User: Which surface of SseA, a 3-mercaptopyruvate sulfurtransferase from Bacillales, does this nanobody cover?

Target: MQDVQQASASGSVVLIDSRYARRYAGLEEPIDAKAGHIPGAVNYFWKDVLNADGRWSGVDALEERFVKLGKDDAIIVYCGSGVSACPNVIALEEAGYTNVKLYSGSWSDWISYEENAVAIGNAEAHKDV

Starting binder: EVQLVESGGGLVQAGGSLRLSCAASGSSISLNVTGWYRQAPGKQRVVVASIYPNGSTKYSNSVKGRFTISRDNAKNTVYLQMNSLKPEDTAVYYCWLLNLSDRAYWGQGTQVTVSS

Expert: Numbering runs sequentially along each chain, without an antibody scheme. CDR2 meets the target's R55 and W56 loop, while CDR3 lies over target W46, V83 and P87. The framework covers the target helix bearing C86, V89 and I90. All structures and outcomes here are computed, not measured.

User: What does N to Q at position 54 do?

Expert: In CDR2, N54 rests against target R55. The variant is expected to be a stronger binder and becomes the incumbent, the design that further mutations build on. Q54 also touches target G54, probably because the longer amide reaches further.

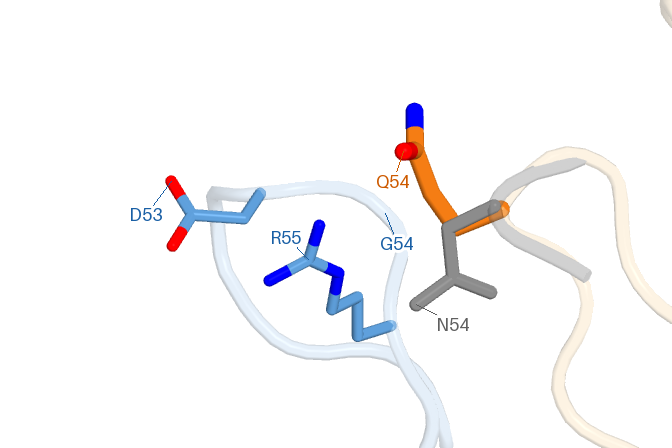
N to Q at position 54, with the old side chain gray, the new one orange, and target D53, G54 and R55 blue. Dashes in these pictures mark polar contacts in a single prediction; only those that persist from model to model count as bonds in the text.

User: And L to V at position 98?

Expert: L98 in CDR3 contacts target W46, S84 and P87. Computed binding goes down, so leucine stays. Valine touches target W46, V83 and S84 but misses P87, suggesting it is too short to span this patch.

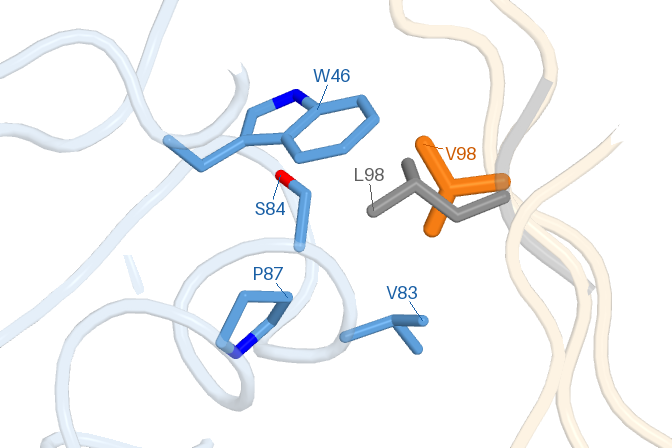
L to V at position 98, near target W46, V83 and P87.

User: What about S to K at position 50 with Y to F at position 59?

Expert: Both CDR2 residues only graze target I90. The pair is strongly disfavored by the calculation and dropped, with no reliable pose. Lysine may bring bulk and charge into a tight space, but either mutation could contribute.

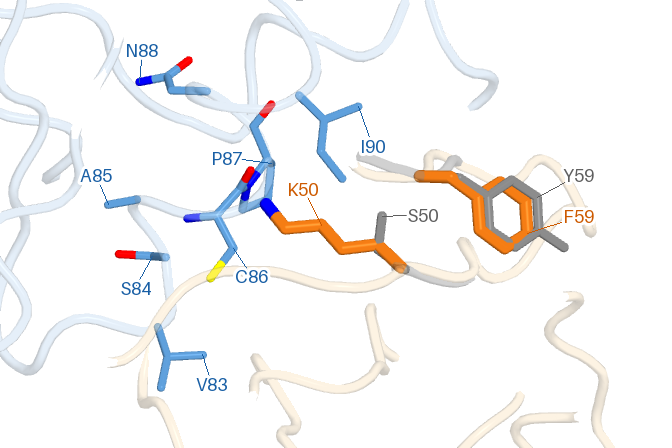
S to K at position 50 and Y to F at position 59, overlaid on the incumbent's pose near target P87 and I90.

User: How about Y to T at position 52 with K to L at position 58?

Expert: In CDR2, Y52 touches target L50 and W56. K58 lies against target W56 and I90 and forms a salt bridge with E94. Predicted binding is improved, and both mutations carry forward.

T52 hydrogen-bonds to the target's G54 backbone and contacts R55 and W56, while L58 keeps lysine's neighbors without the salt bridge. Binder V33 and S50 now reach target W56, and binder Q54 gains a backbone hydrogen bond to target R55, though binder R45 loses its bond to target S81. The smaller threonine may let CDR2 settle closer, but this variant cannot apportion credit.

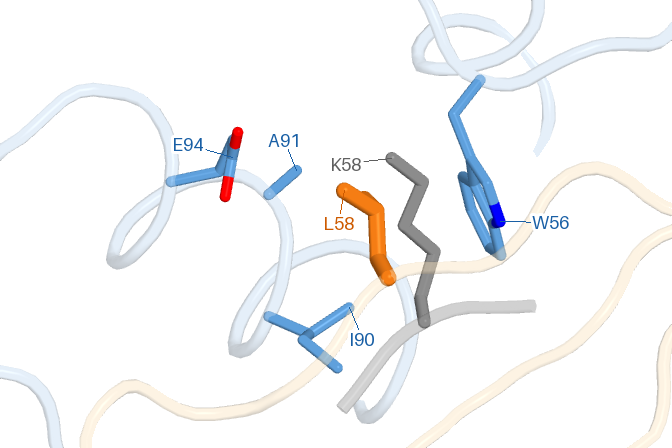
K to L at position 58, beside target W56, I90 and E94.

User: What happens with L to Q at position 100 and D to L at position 102?

Expert: In CDR3, L100's backbone hydrogen-bonds to target K47, and D102 touches target F45 and hydrogen-bonds to W46. Computed binding goes down sharply, so the incumbent stands. No dependable structure emerges to show which mutation is responsible.

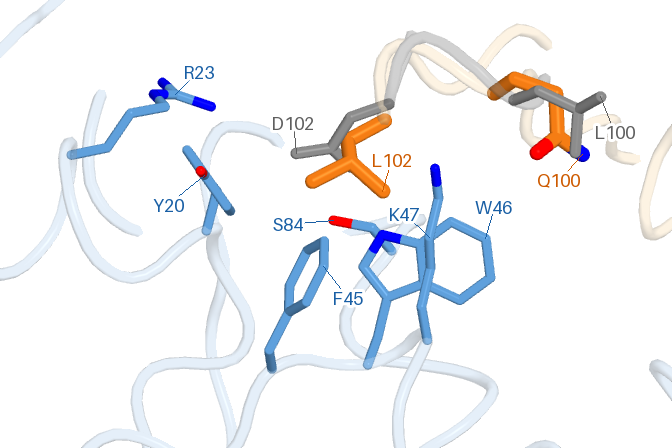
L to Q at position 100 and D to L at position 102, overlaid on the incumbent's pose near target F45, W46 and K47.

User: And A to V at position 104?

Expert: A104 in CDR3 sits against target V83. Predicted binding is essentially unchanged, and alanine stays. Valine keeps that contact, but the binder shifts, gaining framework contacts with target V83, S104 and D109 while losing contacts with target W46, G82 and L102. These changes may cancel out.

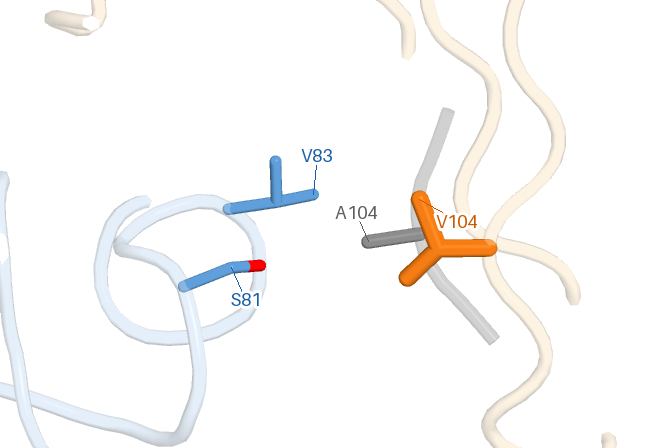
A to V at position 104, beside target S81 and V83.

User: What does T to Q at position 52 do?

Expert: T52 bonds to the target's G54 backbone and nestles against R55 and W56. The variant is expected to be a much weaker binder, so threonine remains. Its placement is uncertain, but glutamine may be too long to make the same bond.

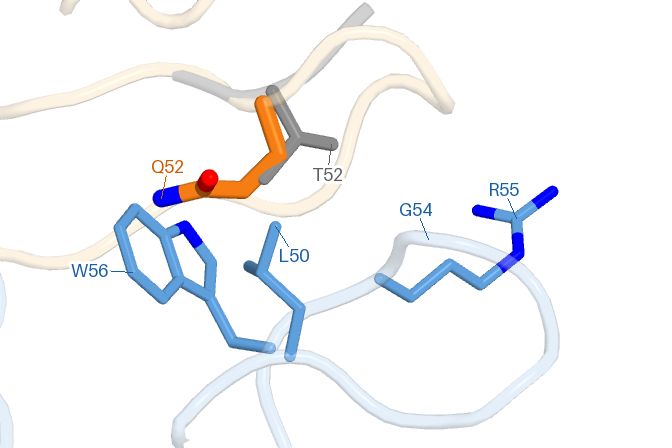
T to Q at position 52, overlaid on the incumbent's pose near target G54, R55 and W56.

User: How about Q to L at position 54 with L to P at position 98?

Expert: Q54 contacts target G54 and R55, and L98 covers target W46, V83, S84 and P87. Predicted binding is greatly reduced, with no trustworthy pose, and neither mutation is kept. Proline could distort the CDR3 backbone, though its effect is not isolated.

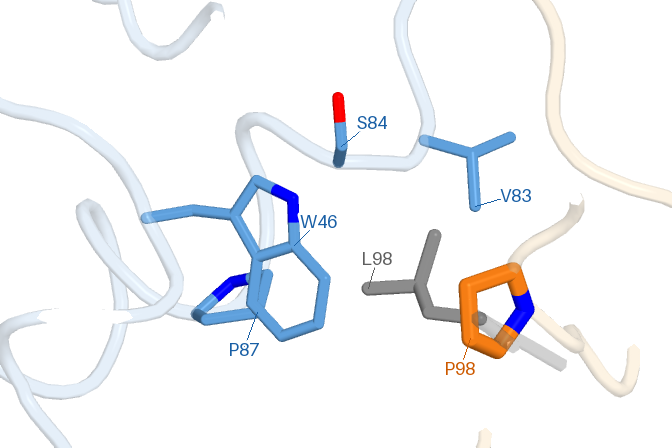
L to P at position 98, overlaid on the incumbent's pose near target W46, V83 and P87.

User: And D to N at position 102?

Expert: D102 touches target F45 and hydrogen-bonds to W46. Computed binding holds about level, and aspartate stays. Asparagine retains only the contact with target F45, suggesting that neither the charge nor that bond is essential.

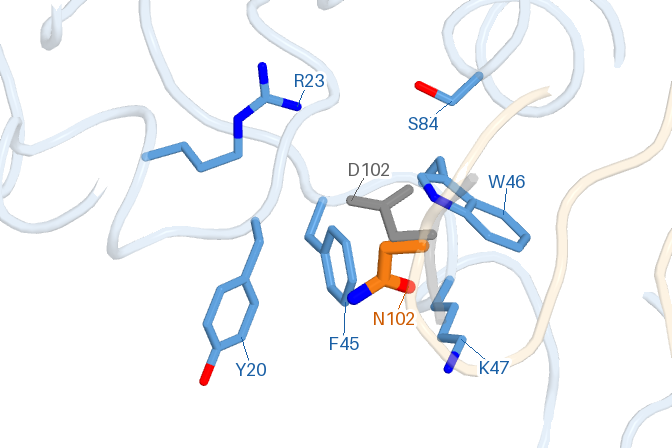
D to N at position 102, near target R23, F45 and W46.

User: What about A to H at position 104?

Expert: A104 leans on target V83. Histidine is heavily disfavored by the calculation and discarded. The binder cannot be placed reliably, perhaps because a rigid ring overfills a space that accepts alanine or valine.

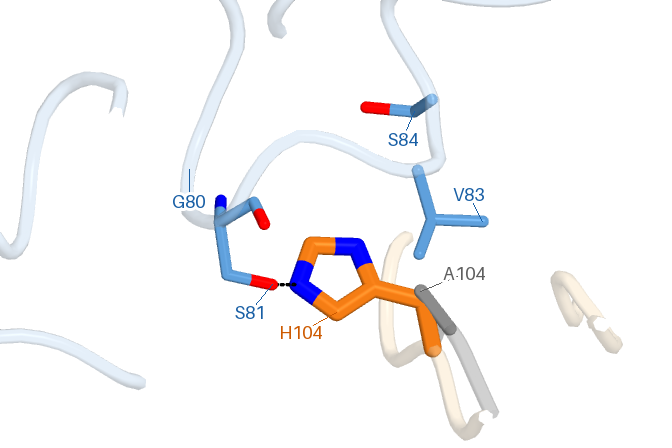
A to H at position 104, near target S81, V83 and S84.

User: What comes of S to D at position 56 with A to G at position 104?

Expert: S56 in CDR2 touches target R55 and hydrogen-bonds with W56, while A104 meets target V83. Predicted binding is about the same, so the incumbent stays. D56 preserves those bonds, and G104 scarcely reaches target V83. Binder D102 gains a salt bridge to target R23 and a hydrogen bond to S84, while binder Q54 loses its backbone bond. Gains plausibly offset losses.

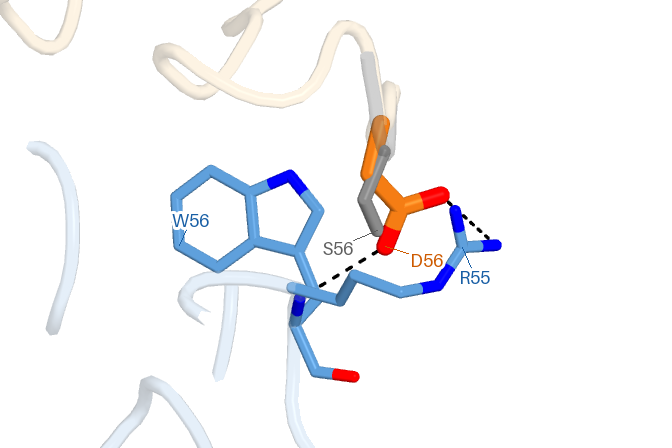
S to D at position 56, beside target R55 and W56.

User: And S to G at position 50?

Expert: S50 lies against target W56. Computed binding goes up, making this variant the incumbent. G50 forms a backbone hydrogen bond to that tryptophan, probably because removing the side chain lets it approach the binder's main chain.

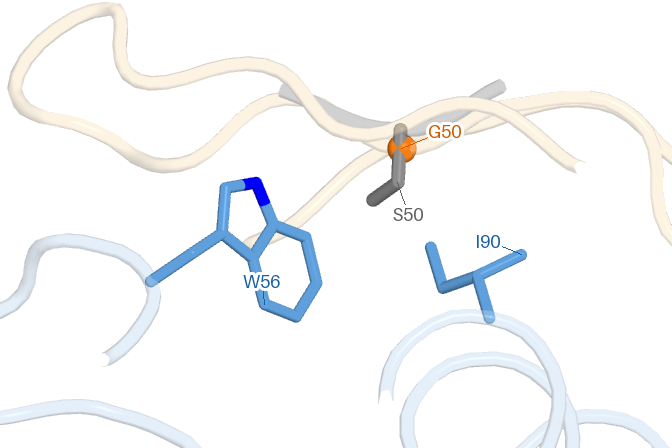
S to G at position 50, near target W56 and I90.

User: How about T to M at position 52 with S to R at position 56?

Expert: T52 and S56 hydrogen-bond to the target backbone at G54 and W56, respectively. Predicted binding is sharply reduced, and the pair is dropped. Both new residues touch target W56, and R56 forms a salt bridge with target E94, but those hydrogen bonds vanish. The added charge pair apparently cannot replace a close fit to the loop.

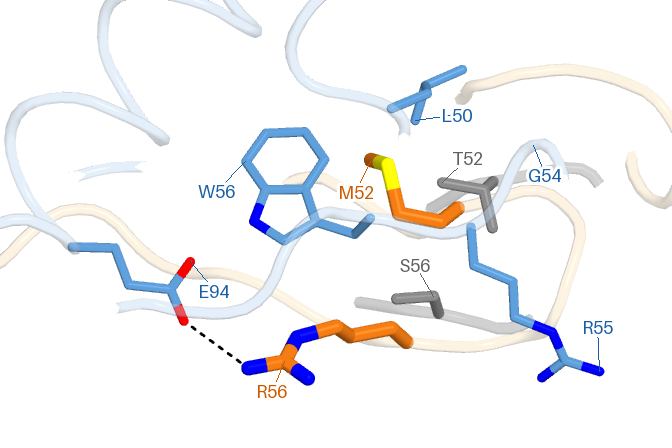
T to M at position 52 and S to R at position 56, near target G54, W56 and E94.

User: What does N to S at position 99 do?

Expert: N99 in CDR3 only brushes target W46. Predicted binding is effectively unchanged, so asparagine remains. Serine skims target W46 and K47, suggesting a peripheral position.

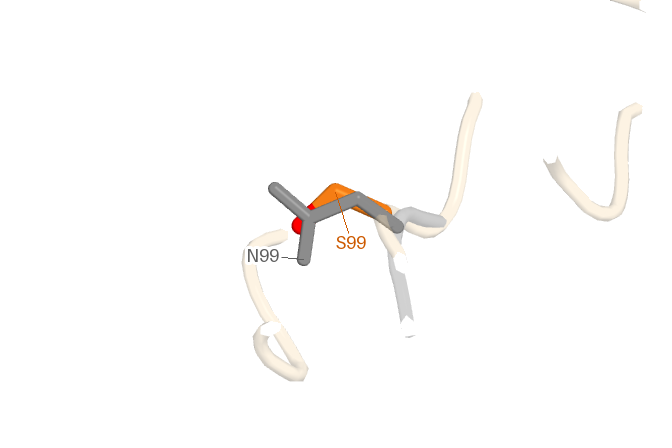
N to S at position 99, with no target residue close enough to draw.

User: And S to T at position 56 with L to V at position 58?

Expert: S56 touches target R55 and bonds with W56, while L58 spans target W56, I90 and E94. This is expected to be a far weaker binder and is set aside. T56 loses the hydrogen bonds, V58 misses target E94, and binder T52 loses its bond to target G54. Both replacements branch next to the backbone, which may unsettle CDR2.

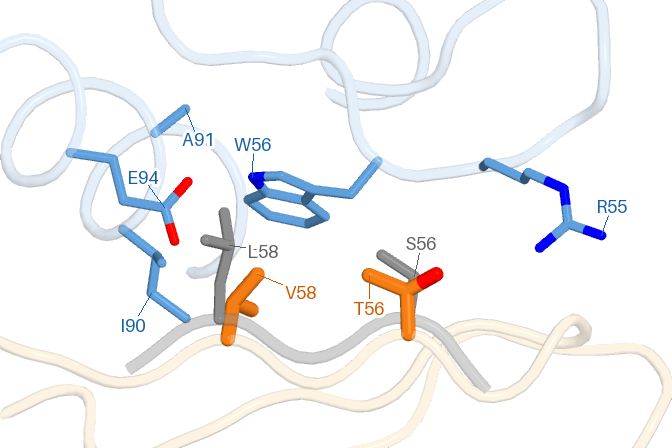
S to T at position 56 and L to V at position 58, near target W56, I90 and E94.

User: What about T to Y at position 52?

Expert: T52 still holds the target's G54 backbone and contacts R55 and W56. Restoring the starting tyrosine is strongly disfavored by the calculation, so threonine stays. No convincing pose results. Tyrosine fits the starting design, but its ring may no longer suit the arrangement with binder G50 and L58.

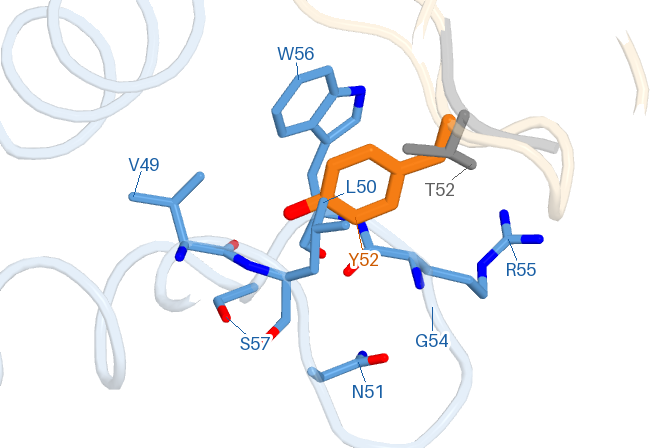
T to Y at position 52, overlaid on the incumbent's pose near target L50, G54 and W56.

User: Which design comes out best overall?

Expert: The incumbent with G50, T52, Q54 and L58, all in CDR2. It is expected to be a much stronger binder than the start, and its interface is predicted with confidence.

Final binder: EVQLVESGGGLVQAGGSLRLSCAASGSSISLNVTGWYRQAPGKQRVVVAGITPQGSTLYSNSVKGRFTISRDNAKNTVYLQMNSLKPEDTAVYYCWLLNLSDRAYWGQGTQVTVSS

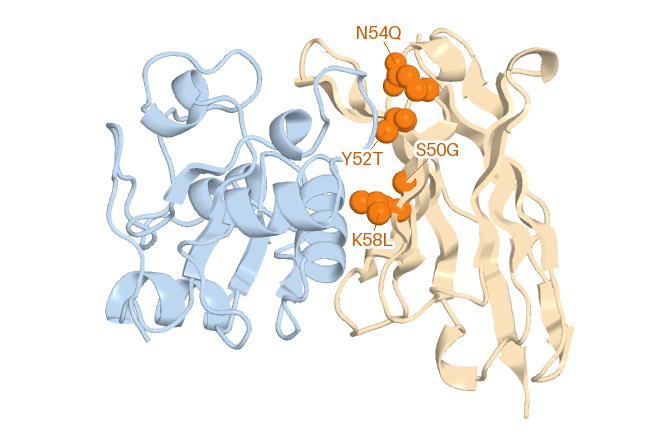
The final complex, with the target pale blue, the binder pale orange, and side chains that differ from the start as orange spheres.

User: What does this target want from a binder?

Expert: The predictions favor a CDR2 fitted closely to target G54, R55 and W56. On the binder, that means glycine at 50, small hydrogen-bonding residues at 52 and 56, glutamine at 54 and leucine at 58. Leucine is also preferred at 98, joining binder W96 and W106 around target V83, while binder V47 covers the neighboring helix, though those three positions are untested.

The calculation tolerates serine at binder position 99, asparagine at 102 and small residues at 104. It argues against long or bulky side chains at 52, valine at 98, histidine at 104, and combinations that break CDR2's hydrogen bonds to the target backbone.